The target is the ribonuclease VapC from Cytophagales: MGAEYLADTNAVIDLVLGRLPLVSAEWLDQRLDQQLVALSVITRIELLTKIEPATEYAFMQSFVQSVEVFPLDEPVVQQTIRLRQQHRIKLPDAIIAATALVHGLPLLTRNAADFQKITGLVVVDPHDPAQLPAR

The starting design is a 66-residue minibinder: NERNRRRGKRFLRVAKRIKKKAEKKGESPSSASSEQIKILLEMALELLKDDPENADLVEEIERMLQ

Co-folded model of the target and the binder:
Amino acid sequence: MGAEYLADTNAVIDLVLGRLPLVSAEWLDQRLDQQLVALSVITRIELLTKIEPATEYAFMQSFVQSVEVFPLDEPVVQQTIRLRQQHRIKLPDAIIAATALVHGLPLLTRNAADFQKITGLVVVDPHDPAQLPAR
Amino acid sequence: NERNRRRGKRFLRVAKRIKKKAEKKGESPSSASSEQIKILLEMALELLKDDPENADLVEEIERMLQ
């Protein structure tokens, strides 16, 4: 079974730190439990460089191990180049958006403004329960 | 205690996800993943074991640790 969503770094941090609405957190946890959520390698890097103290780092390593992480492979590289030619978008965000586009996945992010101009990219804000599909 | 319940469930869920991912690959649980699973389950147990409302979760964790 393949992933149905790509989560950005802040969506994961907000889940782990209890910053999402409870219904959103359960919605996301259920999909994580079913292996339906993936990460970009950029998100893996950011999660493992942002978390302190060391006890939370060990938990985050386990979290990342529990989910699929998509590499920066040639299709993602080519899509990143195209996005950077078409938009003024920072490289990490371009890689995340390109990963979502290549794999045909909605991107879970609070920062819709950063991504909303990208044609073909579906953006879902997990902080807004109304954007989450019912079950 | 509500904070401990949420944190304990977090550890339990991640342990289950690692186990499920390994089983889907047909891997033996005797790897480094088995030790990670054990650590997560023990952390969950410490957070959950002292509240009777968590008895079902504690029992599940104890079965997984066997």

The site is a mostly helical surface of the target, with an acidic patch (E26, D29, D33), an aromatic pair (F59, F63) and a polar stretch (S62, Q65, S66). The binder meets it with helix 1 and part of helix 2. Every statement about binding here is inferred from predicted structures, and nothing was measured. Each variant is made from the template, the best design so far.

## Variant 1

Binder R10 rests on target F59. Binder R17 forms salt bridges with target D29 and D33, hydrogen-bonds to the D29 backbone and touches L32 and S66. What do R10F and R17L do together?

Result: The pair is predicted to be very harmful and is dropped. No reliable binding pose emerges. Losing two positive charges near an acidic surface may be responsible, but neither replacement is tested alone.

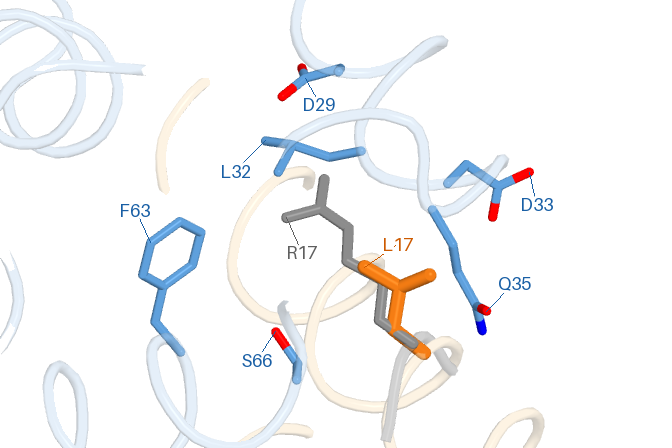
R17L with target D29, L32, D33, Q35, F63 and S66, showing the old side chain in gray, the new in orange and the target's residues in blue. Each close-up shows one of several predicted models, with close polar atoms joined by dashes; the text follows the consensus of the predictions, so the two can differ.

## Variant 2

Binder R17 pairs with target D29 and D33, while Q36, on binder helix 2, hydrogen-bonds to target Q65. How do R17H and Q36H fare?

Result: This variant is expected to be a much weaker binder, so the template stays. Its placement is uncertain. Histidine, compact and mostly neutral, may fail to reproduce either interaction, though the two effects cannot be separated.

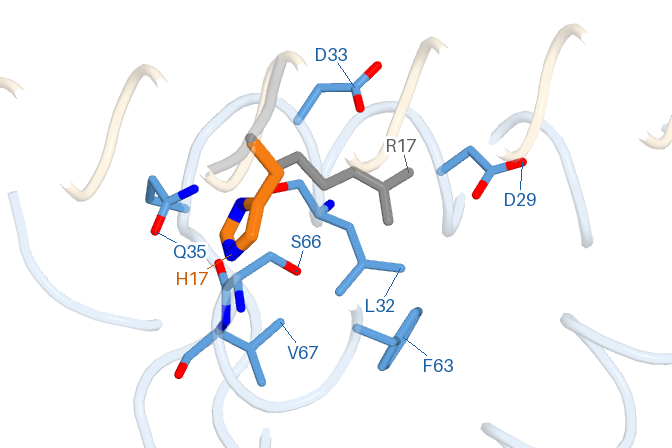
R17H, overlaid on the template's pose, with target D29, L32, D33, Q35 and S66.

## Variant 3

R13, on binder helix 1, forms salt bridges with target E26, D29 and D33. What follows from R13I?

Result: On its own, the replacement is predicted to be highly damaging and is not kept. The complex has no dependable arrangement. Isoleucine cannot form salt bridges, and in this template it apparently gains nothing to compensate.

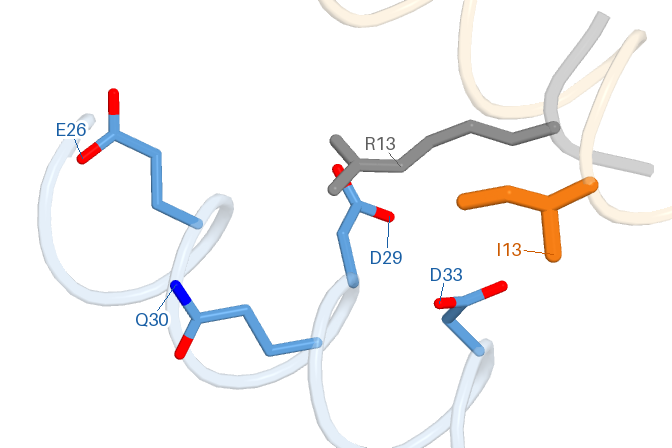
R13I with target E26, D29, Q30 and D33.

## Variant 4

Binder R13 faces the acidic patch, and K24, further along helix 1, grazes target Q34 and Q35. What is the effect of R13H with K24R?

Result: A far weaker binder is expected, and the template is unchanged. No trustworthy pose is found. Since K24R preserves its charge, the loss of arginine at position 13 is the likelier cause.

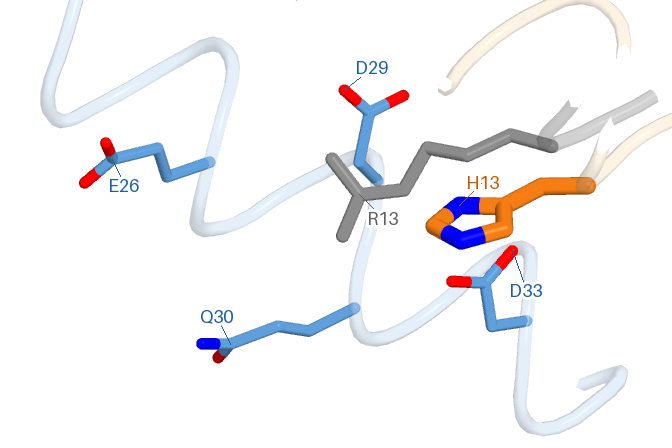
R13H with target E26, D29, Q30 and D33.

## Variant 5

Binder R10 lies against target F59, and binder V14 nestles among target F59, S62 and F63. What happens with R10W and V14L?

Result: Together they are predicted to be severely damaging, and both are discarded. The binder cannot be placed with confidence. Bulkier side chains may crowd the target's aromatic pair, but either replacement could be at fault.

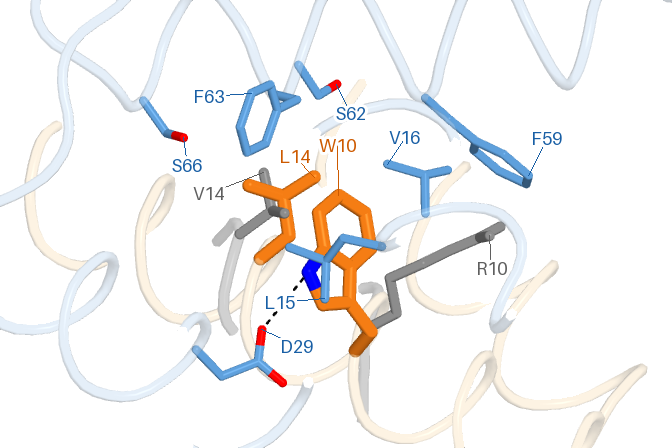
R10W and V14L with target L15, V16, D29, F59, S62, F63 and S66.

## Variant 6

On binder helix 1, F11 touches target F59, and binder I18 lies across target S62, Q65 and S66. How do F11Y and I18M compare with the template?

Result: They are predicted to be harmless but bring no gain, so neither is kept. Binder Y11 stays on target F59 and hydrogen-bonds to E56, while binder M18 keeps isoleucine's partners. Elsewhere, binder R7, R17 and L40 gain contacts, and K20 and S33 lose hydrogen bonds. These shifts may cancel out.

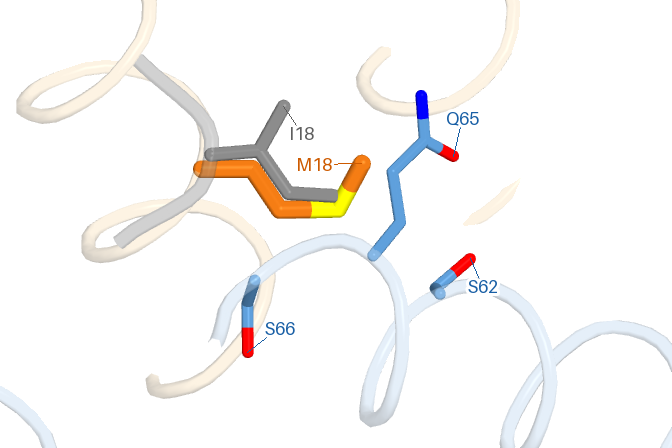
I18M with target S62, Q65 and S66.

## Variant 7

L40, on binder helix 2, leans against target S62. What does L40N do?

Result: It is predicted to be helpful, and this variant becomes the template. Binder N40 hydrogen-bonds to target S62, which suggests that a small amide suits the serine better than a hydrocarbon does. Hydrogen bonds involving the backbone also shift: binder R17 and K24 gain them with target Q35 and Q34, respectively, and binder K20 loses its bond to target D33.

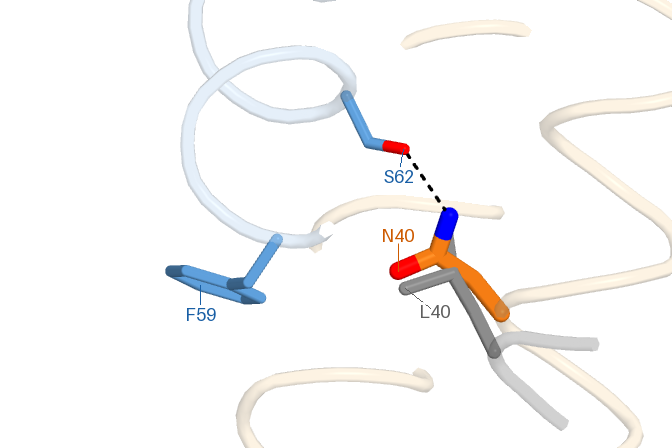
L40N with target F59 and S62.

## Variant 8

With N40 in place, binder R13 rests on target D29 and forms salt bridges with D29 and D33. How does R13I fare in this setting?

Result: A much weaker binder is again expected, and the template stands. No pose is reliable enough to interpret. The new asparagine evidently does not make up for the lost salt bridges.

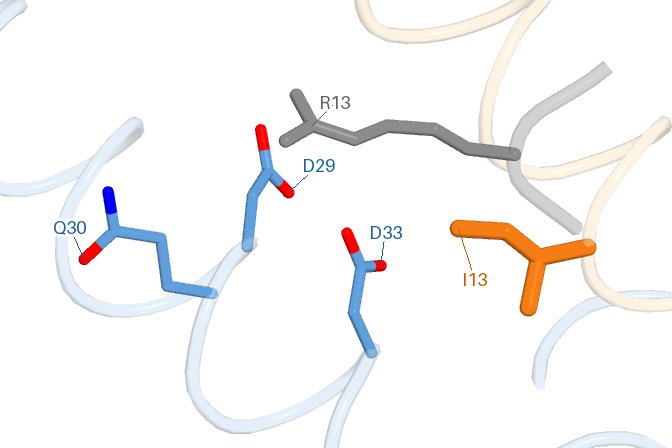
R13I with target D29, Q30 and D33.

## Variant 9

Binder I18 still spans target S62, Q65 and S66. What does I18M do alone?

Result: The replacement is predicted to be tolerated, with no advantage, and is not adopted. Binder M18 touches target S62 and S66 but not Q65, which also loses its hydrogen bond with binder S33. Binder R10 trades a bond to the target's V16 backbone for a salt bridge with E56. Either nonpolar side chain seems to cover this stretch adequately.

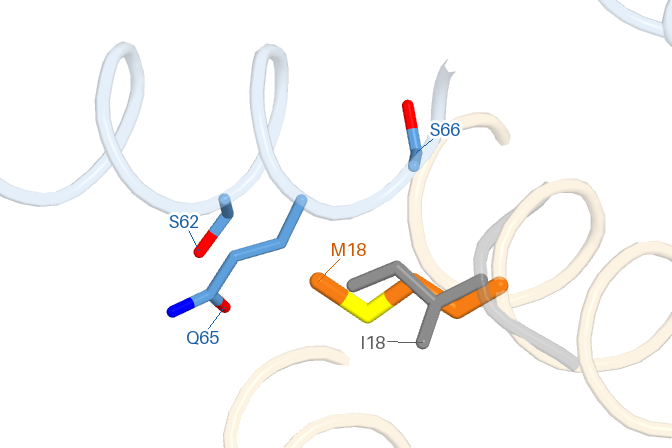
I18M with target S62, Q65 and S66.

## Variant 10

Binder R10 touches target F59 and hydrogen-bonds to the V16 backbone. Binder R17 bridges target D29 and D33 and contacts L32, Q35 and S66. What comes of R10H with R17G?

Result: The combination is predicted to be very harmful and is set aside. Binder H10 sits against target L15 and F59, and binder R13 reaches target L32, but binder G17 only brushes target Q35 and S66. The added packing probably cannot repay the polar bonds lost with both arginines.

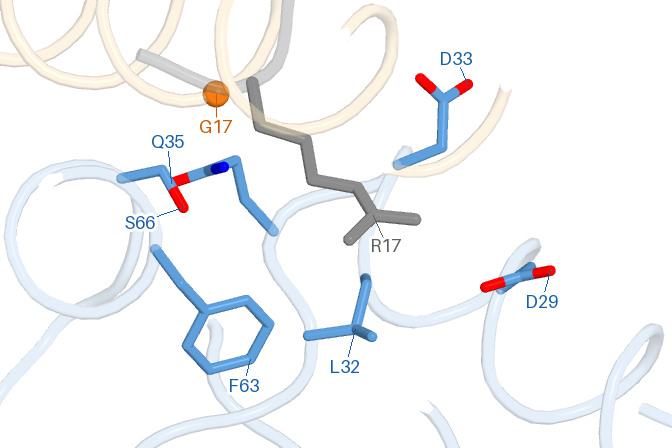
R17G with target D29, L32, D33, Q35, F63 and S66.

## Variant 11

Binder N40 hydrogen-bonds to target S62. What is the effect of N40Y?

Result: Tyrosine is predicted to be highly damaging, so N40 remains. No convincing complex forms in the prediction. Leucine and asparagine both fit here, so the ring may simply be too large.

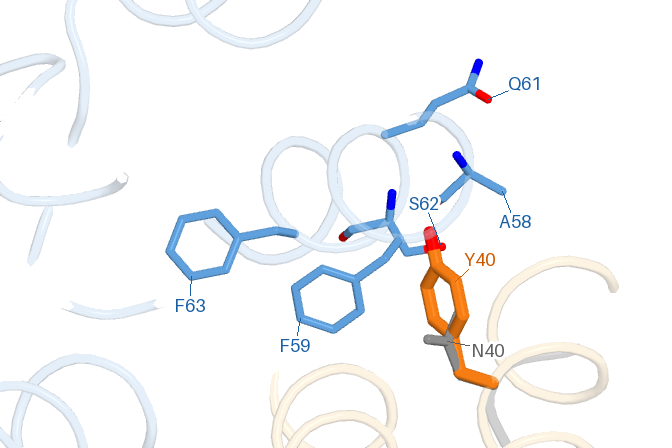
N40Y, overlaid on the template's pose, with target A58, F59, Q61, S62 and F63.

## Variant 12

Binder R13 and R17, a helical turn apart, both form salt bridges with target D29 and D33, and the latter arginine also covers target L32. What do R13I and R17G do together?

Result: This variant is expected to be a stronger binder and becomes the template. Binder I13 packs against target D29, L32 and D33, while binder G17 makes little contact. Binder R10 gains a salt bridge with target D29, touches L15, and moves its backbone hydrogen bond from V16 to L15. Binder K21 and K24 lose contacts with target Q35 and Q34, respectively.

R13I alone is predicted to be very harmful in the same template, so its benefit depends on R17G. Removing the long side chain at position 17 plausibly lets isoleucine reach target L32, while binder R10 takes over part of the charge pairing. Variant 10 also has G17, but lacks both I13 and R10.

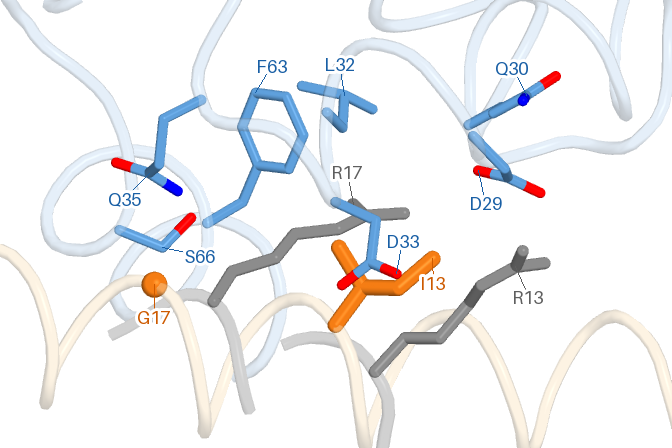
R13I and R17G with target D29, Q30, L32, D33, Q35, F63 and S66.

## Variant 13

R7, early in binder helix 1, only skims target E56. What follows from R7I?

Result: It is predicted to be harmless, though no better, and the template keeps R7. Binder I7 has no lasting contact with the target. The arginine probably contributes little to begin with.

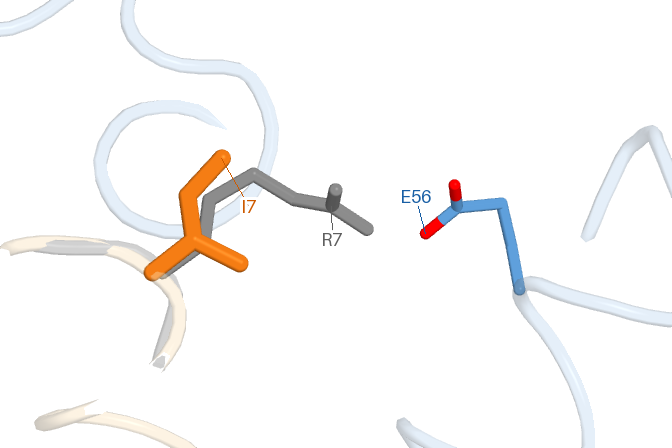
R7I with target E56.

## Variant 14

Binder K21 lies along target Q65, S66 and V67 and hydrogen-bonds to the backbone of Q65 and V67. How does K21Y fare?

Result: A weaker binder is expected, so K21 stays. Binder Y21 rests on target V67 and E68 without the backbone bonds. Binder Q36 switches its hydrogen bond from target Q65 to S62, and binder E2 comes near the like-charged target E26. The ring seems a poor substitute for lysine's amino group, which can serve neighbouring backbone carbonyls at once.

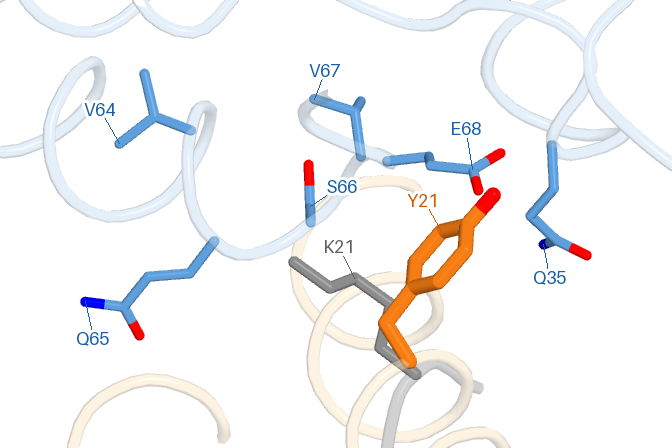
K21Y with target Q35, V64, Q65, S66, V67 and E68.

## Variant 15

Binder K24 now grazes target M1, while I61, on binder helix 3, has no consistent target contact. What do K24R and I61V do?

Result: The pair is predicted to be neutral and is not carried forward. Binder R24 hydrogen-bonds to target Q35, binder V61 stays out of the interface, and binder K21 loses its contact with target S66. A new bond at the rim may be worth little.

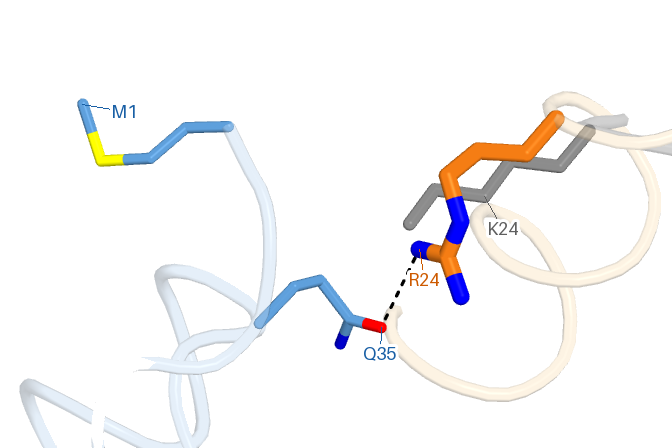
K24R with target M1 and Q35.

## Variant 16

K25, on binder helix 1, makes no sustained contact with the target. What happens with K25Q?

Result: Predicted binding is about the same, and the template is retained. Binder Q25 does not engage the target either, which likely explains why it is tolerated.

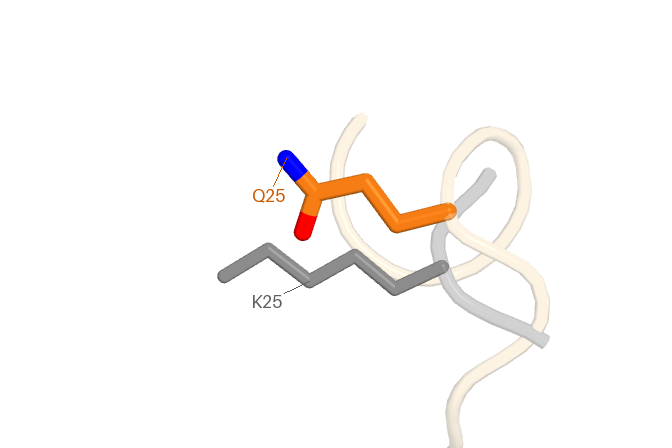
K25Q, with no target residue near enough to be drawn.

## The best design

The best design carries L40N, R13I and R17G and is expected to be a much stronger binder than the starting design: NERNRRRGKRFLIVAKGIKKKAEKKGESPSSASSEQIKINLEMALELLKDDPENADLVEEIERMLQ

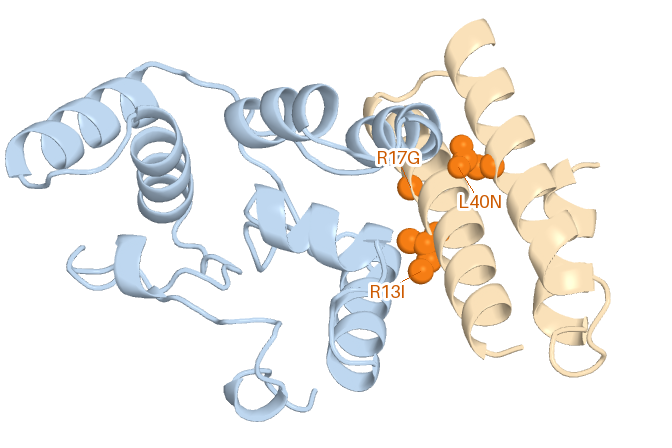
The final complex, with the target in pale blue, the binder in pale orange and the side chains that differ from the start as orange spheres.

## What this target wants

The predictions favor a nonpolar stripe along binder helix 1: F11 and V14 at the target's aromatic pair, I13 against target L32 and its acidic neighbours, and I18 across the polar stretch. Positive binder side chains flank that stripe. R10 pairs with target D29, K16 pairs with target D33, and K20 and K21 hydrogen-bond to the target's backbone. On binder helix 2, modest polar side chains are favored, with S33 and Q36 bonding to target Q65 and N40 to target S62.

Binder positions 13 and 17 are best chosen together. Isoleucine with glycine is favored over two arginines, but isoleucine with arginine is strongly disfavored. The predictions also argue against tyrosine at 21 or 40, and for keeping R10, although it is only ever replaced alongside another residue. The replacements tried at 7, 11, 18, 24, 25 and 61 are predicted to be tolerated but offer no gain.